A lone phenylalanine, the only aromatic residue in the site, sits on a helix among aliphatic and polar neighbours. It belongs to the target, a histidine kinase domain-containing protein from Nitrosopumilales, and the sequence here may cover just one domain. The binder is a 112-residue nanobody.

Target sequence: MPTADVKISCDPIRMTLVFTNLLTNAIDAINGSGAISVKVKQTKNKIIIDFENSGPTIPQDIMEKIFDPLFTTKSNGTGLGLPTCKKIVRQHNGDISVKNNPTTFTIELPQ

Starting nanobody: EVQLVESGGGLVQAGGSLRLSCVASGITISNDLLAWYRQPPGNERDWVATIYKGYEVYADSVKGRFTVSRDNAKNTLYLQMNSLEPEDTATYYCWDQRAGIWGQGTLVTVSS

The predicted pose of the binder on its target:
Amino acid sequence: MPTADVKISCDPIRMTLVFTNLLTNAIDAINGSGAISVKVKQTKNKIIIDFENSGPTIPQDIMEKIFDPLFTTKSNGTGLGLPTCKKIVRQHNGDISVKNNPTTFTIELPQ
Amino acid sequence: EVQLVESGGGLVQAGGSLRLSCVASGITISNDLLAWYRQPPGNERDWVATIYKGYEVYADSVKGRFTVSRDNAKNTLYLQMNSLEPEDTATYYCWDQRAGIWGQGTLVTVSS
Repeated sequence: MPTADVKISCDPIRMTLVFTNLLTNAIDAINGSGAISVKVKQTKNKIIIDFENSGPTIPQDIMEKIFDPLFTTKSNGTGLGLPTCKKIVRQHNGDISVKNNPTTFTIELPQ
Repeated sequence: EVQLVESGGGLVQAGGSLRLSCVASGITISNDLLAWYRQPPGNERDWVATIYKGYEVYADSVKGRFTVSRDNAKNTLYLQMNSLEPEDTATYYCWDQRAGIWGQGTLVTVSS
């Protein structure tokens, strides 16, 4: 009995752009010196992707603002920017967050 | 026009090795972010590895077993796959960020 593919409400092209943007940010943040880690974990309900880099910490006073479309620190000049990444992730019923020590951007997507 | 063409897939026994190639035509990929993705049967396309600005970044599931590289003279991206496992069975795609294009894919089947 053929089983129809279960369509996840995820646009692979747009999520590829978000994934690549965060990876580019991590690579650019270490500016030729440092370490990058990308970890993908799946649970029953979620896919969790961490983009970690050993680059400079994000100042506390802008931590809550870096995803705000009215606040810009120019991501790298070639990508979508963090506010656009948040928009796309939210359109897929996910969330994006950031922490320091080490600097880590995290995407959570429902499964 | 602009194309990415993967090759080198096939049937291999667990523990074996394969090298995939992705040849670009119509564009020069030498400075691009390039990636390998794979789509296991009946599943979504998963990230495998990326090469950009001299950095190679790998998914945890392939780290230490797979190596991504590029040969700018041949305008070609490679994926060396060692210690293959049945869970590596998938269609493998290359992707160029700047052009926004995917290849057609090459099937890798790993038998136990």

All structures here are computed, so every effect on binding is a prediction, not a measurement. Numbering runs sequentially along each chain, without an antibody scheme. Each design mutates the template, the best nanobody so far, and is compared with it. The first template has no reliable bound pose.

## Design 1: Position 52

What happens when Tyr52, in the binder's CDR2 loop, is mutated to Asp?

Prediction: Binding is reduced. A small acid replaces an aromatic ring, but neither version docks reliably, so contacts cannot explain the loss. Tyr52 stays.

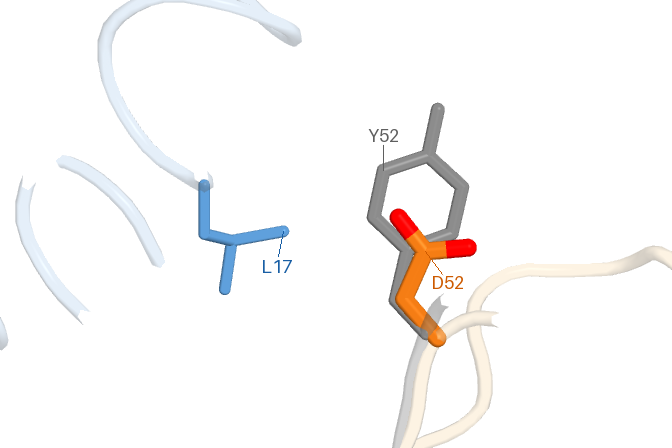
Tyr52 to Asp near target Leu17, with the old binder overlaid on the new pose, the old side chain gray, the new one orange and target residues blue. Dashes in these pictures mark polar contacts in a single prediction; a bond that most other predictions lack is treated as absent in the text.

## Design 2: Positions 53 and 54

How does the binder fare with Lys53 to Arg and Gly54 to Arg in CDR2?

Prediction: It comes out behind. The pair adds bulk and positive charge and removes a flexible glycine. The pose remains uncertain, and neither mutation is kept.

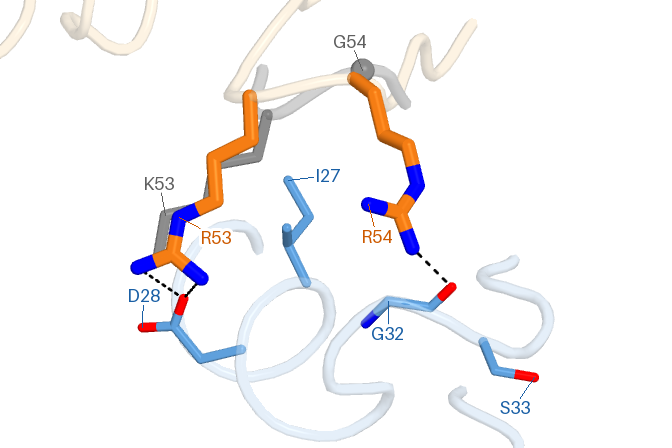
Lys53 to Arg and Gly54 to Arg, with target Ile27, Asp28, Gly32 and Ser33.

## Design 3: Position 98

What does Arg98 to Lys do in the binder's CDR3?

Prediction: Binding is essentially unchanged. The positive charge is preserved, and Lys98 finds no lasting partner on the target. The template stands.

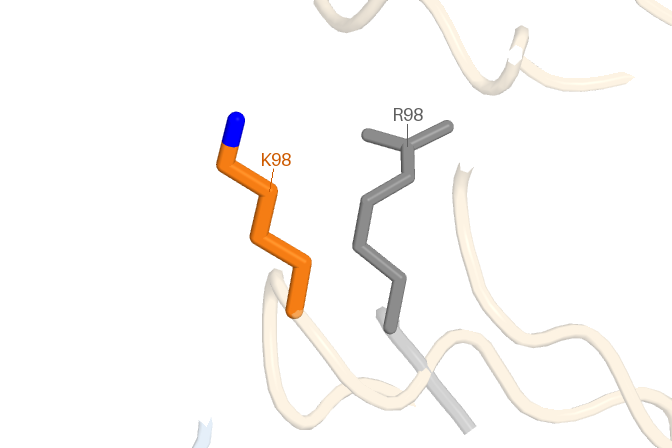
Arg98 to Lys, with no target residue near enough to draw.

## Design 4: Positions 52 and 57

What follows from Tyr52 to His and Val57 to Ile, both in CDR2?

Prediction: A loss. The binder's ring becomes smaller and more polar while its aliphatic side chain grows. With no dependable pose, the cause is unclear, and both are dropped.

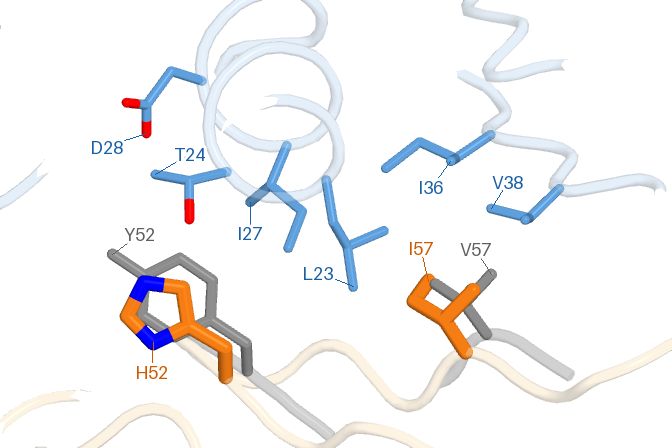
Tyr52 to His and Val57 to Ile, with target Leu23, Thr24, Ile27, Asp28, Ile36 and Val38.

## Design 5: Position 53

What if the binder's Lys53 is mutated to Asn?

Prediction: The design falls behind. CDR2 gives up a long, positive side chain for a short, neutral one, but no trustworthy pose shows why that matters. Lys53 stays.

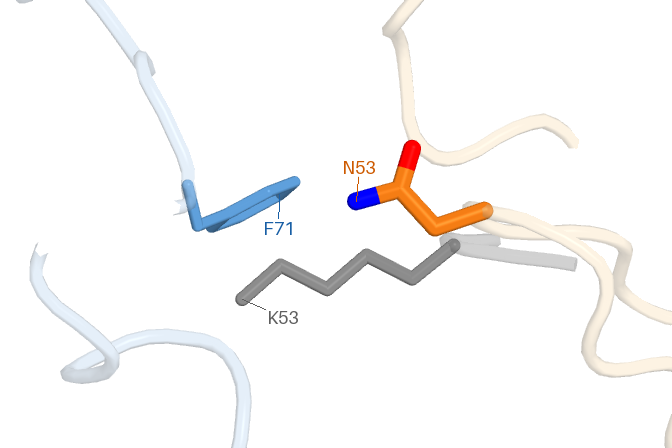
Lys53 to Asn near target Phe71, with the old binder overlaid on the new pose.

## Design 6: Position 52

How does Tyr52 to Gln affect the binder?

Prediction: Binding is reduced. The flexible amide can form hydrogen bonds but lacks the ring's broad surface. Docking is still unresolved, and the template is retained.

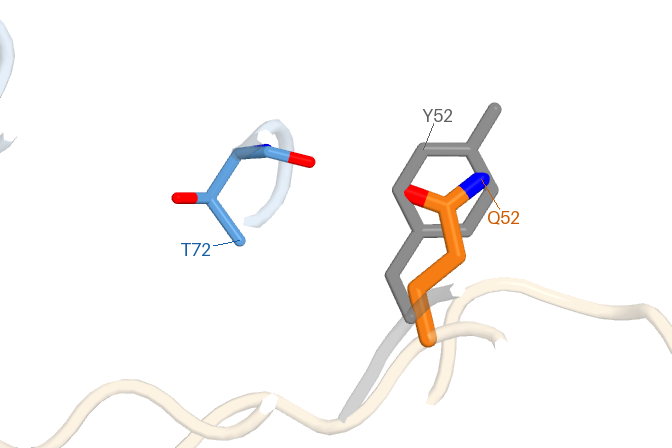
Tyr52 to Gln near target Thr72, with the old binder overlaid on the new pose.

## Design 7: Positions 52 and 55

What comes of Tyr52 to Glu with Tyr55 to Thr?

Prediction: The pair brings a loss and is discarded. Both CDR2 rings give way to polar side chains, and there are no reliable contacts to interpret.

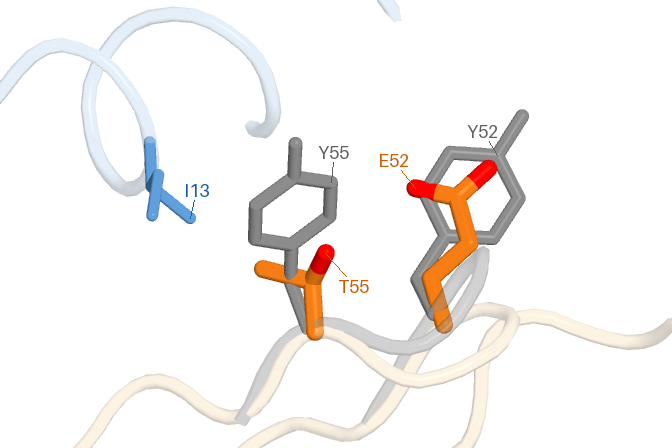
Tyr52 to Glu and Tyr55 to Thr near target Ile13, with the old binder overlaid on the new pose.

## Design 8: Positions 52 and 55

And what of Tyr52 to Val with Tyr55 to Phe?

Prediction: This design comes out behind. Both replacements are hydrophobic, yet the binder still fails to settle. Their separate effects are unknown, and neither is kept.

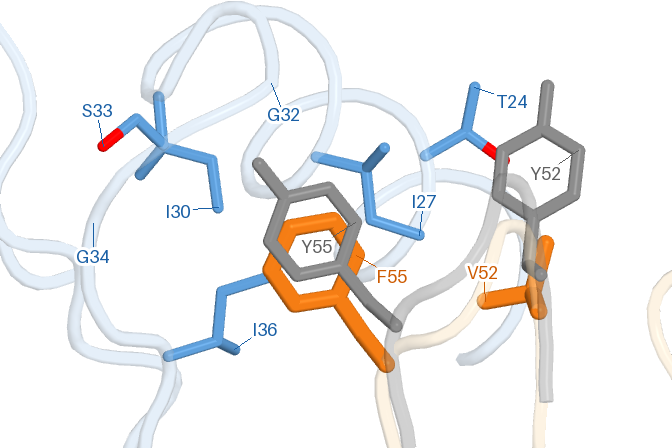
Tyr52 to Val and Tyr55 to Phe, with target Thr24, Ile27, Ile30 and Ile36 among those drawn.

## Design 9: Position 55

What does the binder's Tyr55 to Ile do alone?

Prediction: Binding is greatly improved. A defined pose emerges, with Ile55 resting against target Ile27 and Ile30 on the helix. A smaller, aliphatic side chain plausibly fits this hydrophobic patch better than tyrosine. This design becomes the template.

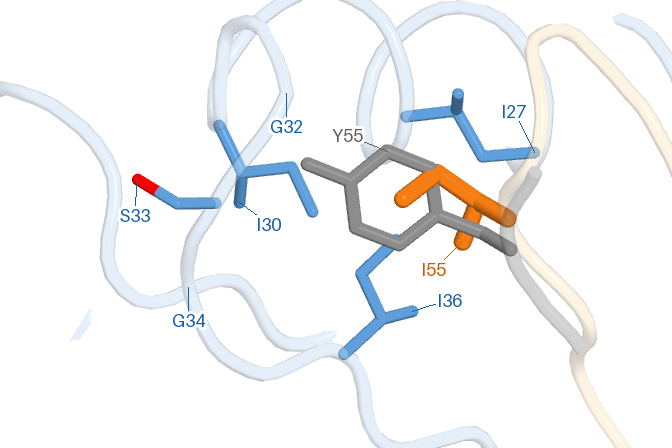
Tyr55 to Ile, with target Ile27, Ile30, Gly32, Ser33, Gly34 and Ile36.

## Design 10: Position 98

How does Arg98 to Lys fare on this template?

Prediction: Binding stays about level. Neither side chain holds a contact with the target, which probably explains the indifference. The binder keeps Arg98.

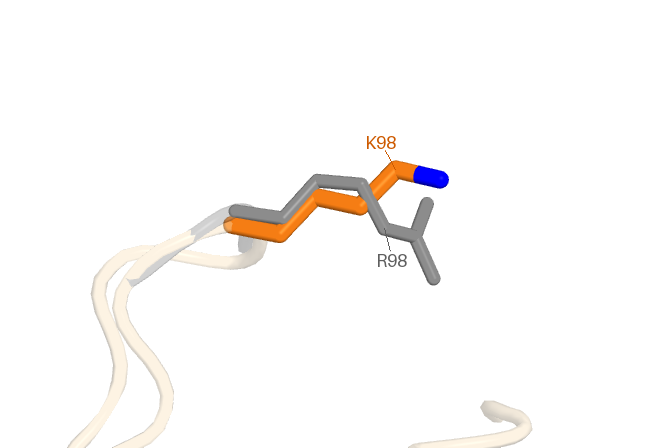
Arg98 to Lys, with no target residue within drawing range.

## Design 11: Positions 33 and 100

What happens with Leu33 to Ala in CDR1 and Gly100 to Ile in CDR3?

Prediction: A gain. The binder's Leu33 lay against target Thr20, whereas Ala33 only grazes Thr20 and Thr24. Gly100 had no stable contact, but Ile100 meets target Leu17, a natural hydrophobic partner. Binder Ile55 loses touch with target Ile30. This comparison cannot divide the credit, and both mutations enter the template.

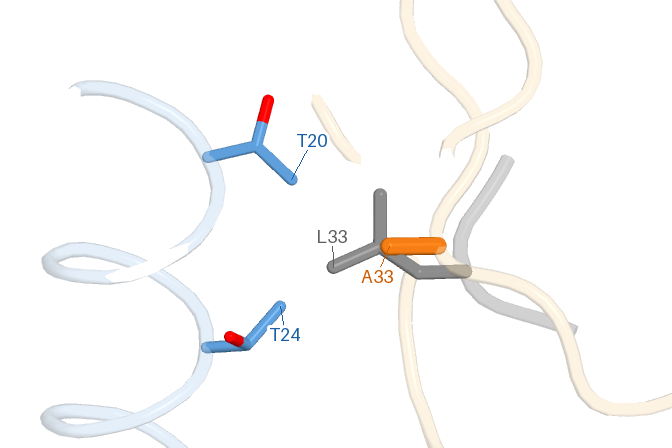
Leu33 to Ala, with target Thr20 and Thr24.

## Design 12: Position 52

What is the effect of Tyr52 to Phe, which removes a hydroxyl from the binder?

Prediction: Binding is about the same. Either ring lies against target Thr24 and Ile27, suggesting that the hydroxyl is dispensable. Binder Gln97 picks up packing and a backbone hydrogen bond with target Leu17, without a net benefit. Tyr52 stays.

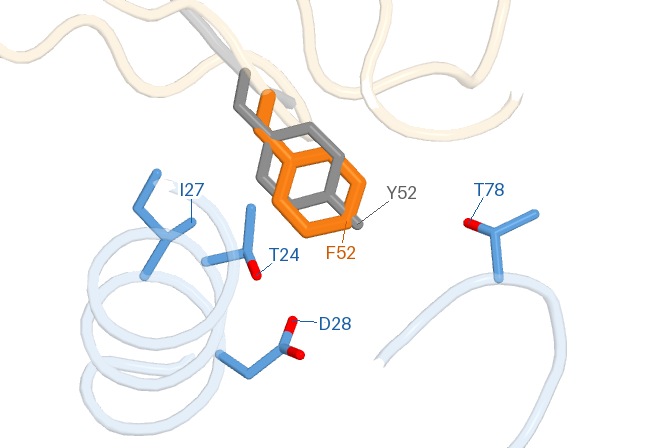
Tyr52 to Phe, with target Thr24, Ile27, Asp28 and Thr78.

## Design 13: Positions 57 and 100

What follows from Val57 to Gly in CDR2 and Ile100 to Ser in CDR3?

Prediction: A large loss. The binder's Val57 nestled among target Leu23, Ile27 and Ile36, and its Ile100 covered target Leu17. Neither replacement keeps a steady contact.

The pose shifts, parting binder Trp47 from target Val38, and binder Asp60 and Lys63 from target Lys39, which breaks the Asp60 salt bridge. New hydrogen bonds, from binder Tyr37 to target Thr20 and binder Tyr52 to target Asp28, do not compensate. Lost hydrophobic packing is the likely cause, though each mutation's share is unknown. Both are rejected.

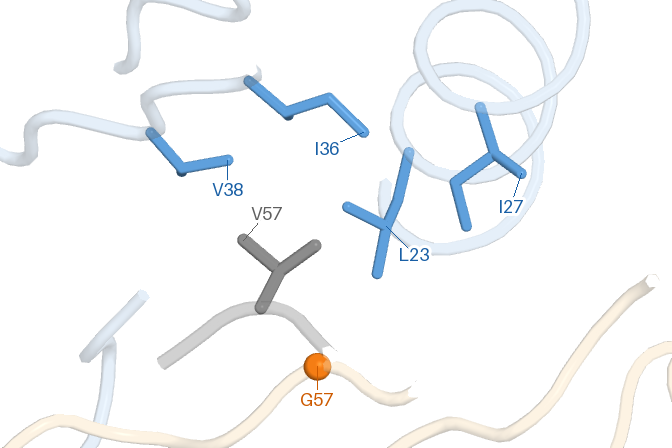
Val57 to Gly, with target Leu23, Ile27, Ile36 and Val38.

## Design 14: Positions 54 and 55

How does CDR2 respond to Gly54 to Lys and Ile55 to Gln?

Prediction: The design comes out ahead. Binder Lys54, like the glycine, has no persistent contact. Ile55 touched only target Ile27, while Gln55 also reaches Ile30, perhaps because its longer chain can pack while leaving the amide exposed. Binder Gln97 gains packing on target Leu17 and hydrogen bonds to that residue's backbone and to target Thr20. Neither mutation is tested alone, and both join the template.

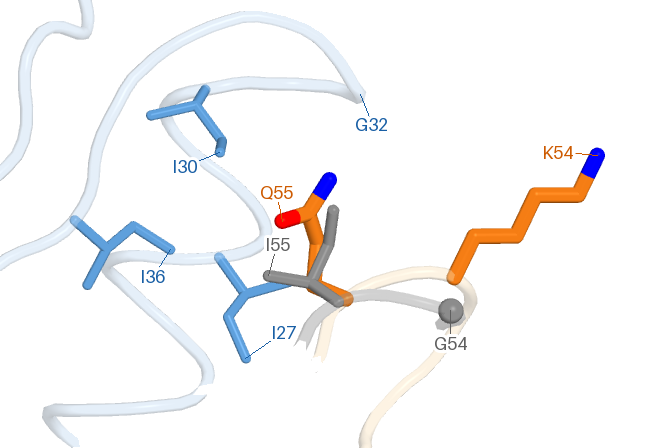
Gly54 to Lys and Ile55 to Gln, with target Ile27, Ile30, Gly32 and Ile36.

## Design 15: Position 52

What does Tyr52 to Gln do in this setting?

Prediction: Binding is sharply reduced. The binder's ring sat on target Thr24 and Ile27, and with glutamine the reliable pose disappears. Since phenylalanine was tolerated earlier, a large, flat ring seems to be what this spot needs. Tyr52 is retained.

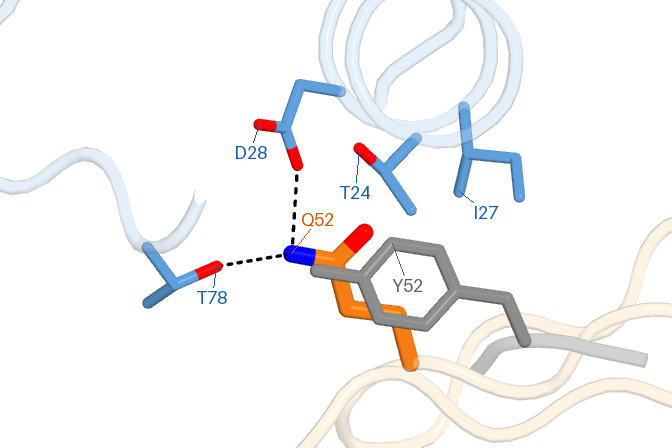
Tyr52 to Gln, with target Thr24, Ile27, Asp28 and Thr78.

## Design 16: Position 33

What if Ala33 is mutated to Leu, the binder's original residue?

Prediction: The design falls far behind. Leucine presses against target Thr20 and Thr24, which alanine merely brushed, so more contact is not always better. Its bulk may keep this template from seating closely on the helix. Ala33 stays, and the result suggests it contributed to the gain in design 11.

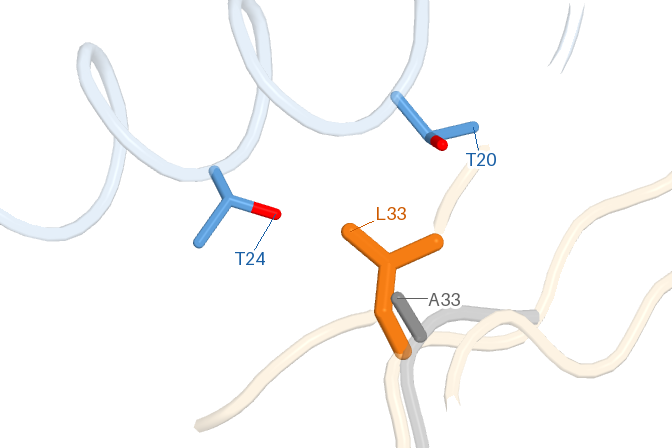
Ala33 to Leu, with target Thr20 and Thr24.

## Design 17: Positions 95 and 97

What comes of Trp95 to Tyr and Gln97 to Met in CDR3?

Prediction: A large loss. The pose moves: binder Trp95 lay on target Thr16 and Leu17, but Tyr95 lies on Thr16 and Thr20. Binder Gln97 packed against and hydrogen-bonded to target Leu17 and Thr20, whereas Met97 only packs, on Thr20 and Asn21. Losing the Leu17 contacts and the amide's hydrogen bonds probably both matter, but the mutations cannot be separated. Neither is kept.

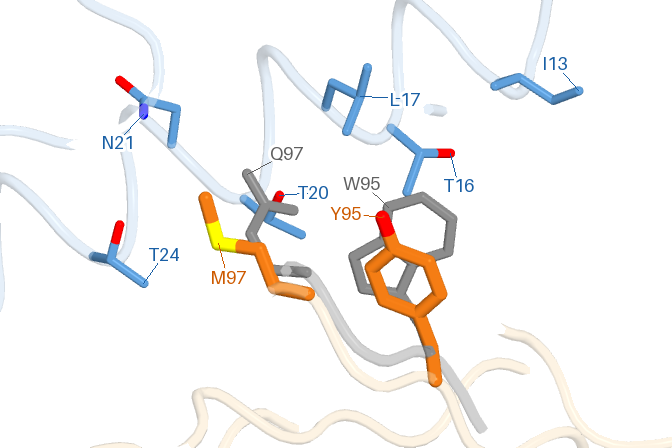
Trp95 to Tyr and Gln97 to Met, with target Ile13, Thr16, Leu17, Thr20, Asn21 and Thr24.

## What the target wants

Design 14 is the best overall, with a confidently modelled interface and predicted binding far above the start. It carries Leu33 to Ala, Gly54 to Lys, Tyr55 to Gln and Gly100 to Ile.

Final nanobody: EVQLVESGGGLVQAGGSLRLSCVASGITISNDALAWYRQPPGNERDWVATIYKKQEVYADSVKGRFTVSRDNAKNTLYLQMNSLEPEDTATYYCWDQRAIIWGQGTLVTVSS

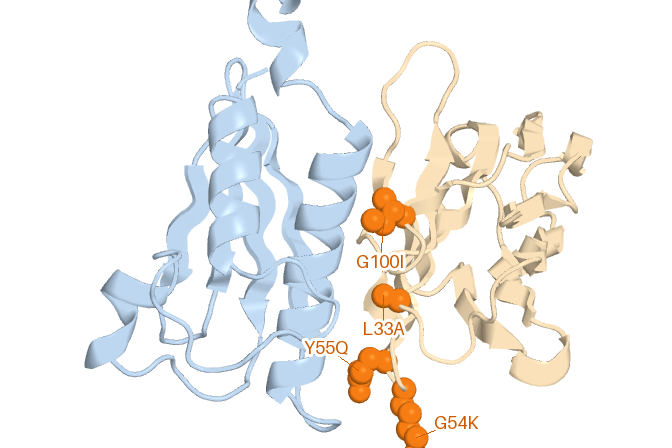
The final complex, with the target pale blue, the binder pale orange and side chains that differ from the start as orange spheres.

The predictions favor hydrophobic cover along the target's helix and adjoining strand. In CDR2, that means Tyr or Phe at 52 against target Thr24 and Ile27, and Val57 among target Leu23, Ile27 and Ile36. At binder position 55, they favor Ile, or Gln alongside Lys54, over the original tyrosine. In CDR3, they favor Trp95 and Ile100 around target Leu17, with the amide of Gln97 bonding to the Leu17 backbone and target Thr20.

Other modelled contacts were never tested by mutation in the settled pose. Binder Trp47 covers target Phe19, Leu23 and Val38, binder Thr50 meets Leu23, and binder Tyr37 and Trp102 meet target Thr16. Binder Lys53 and Asp60 form salt bridges with target Asp28 and Lys39 respectively, although binder Lys63 puts a like charge near Lys39.

Within the binder, the predictions favor a small residue at 33 and show no preference between Arg and Lys at 98. They argue against leucine at 33, losing the six-membered ring at 52, shrinking 57 and 100 together, and replacing Trp95 and Gln97 with Tyr and Met.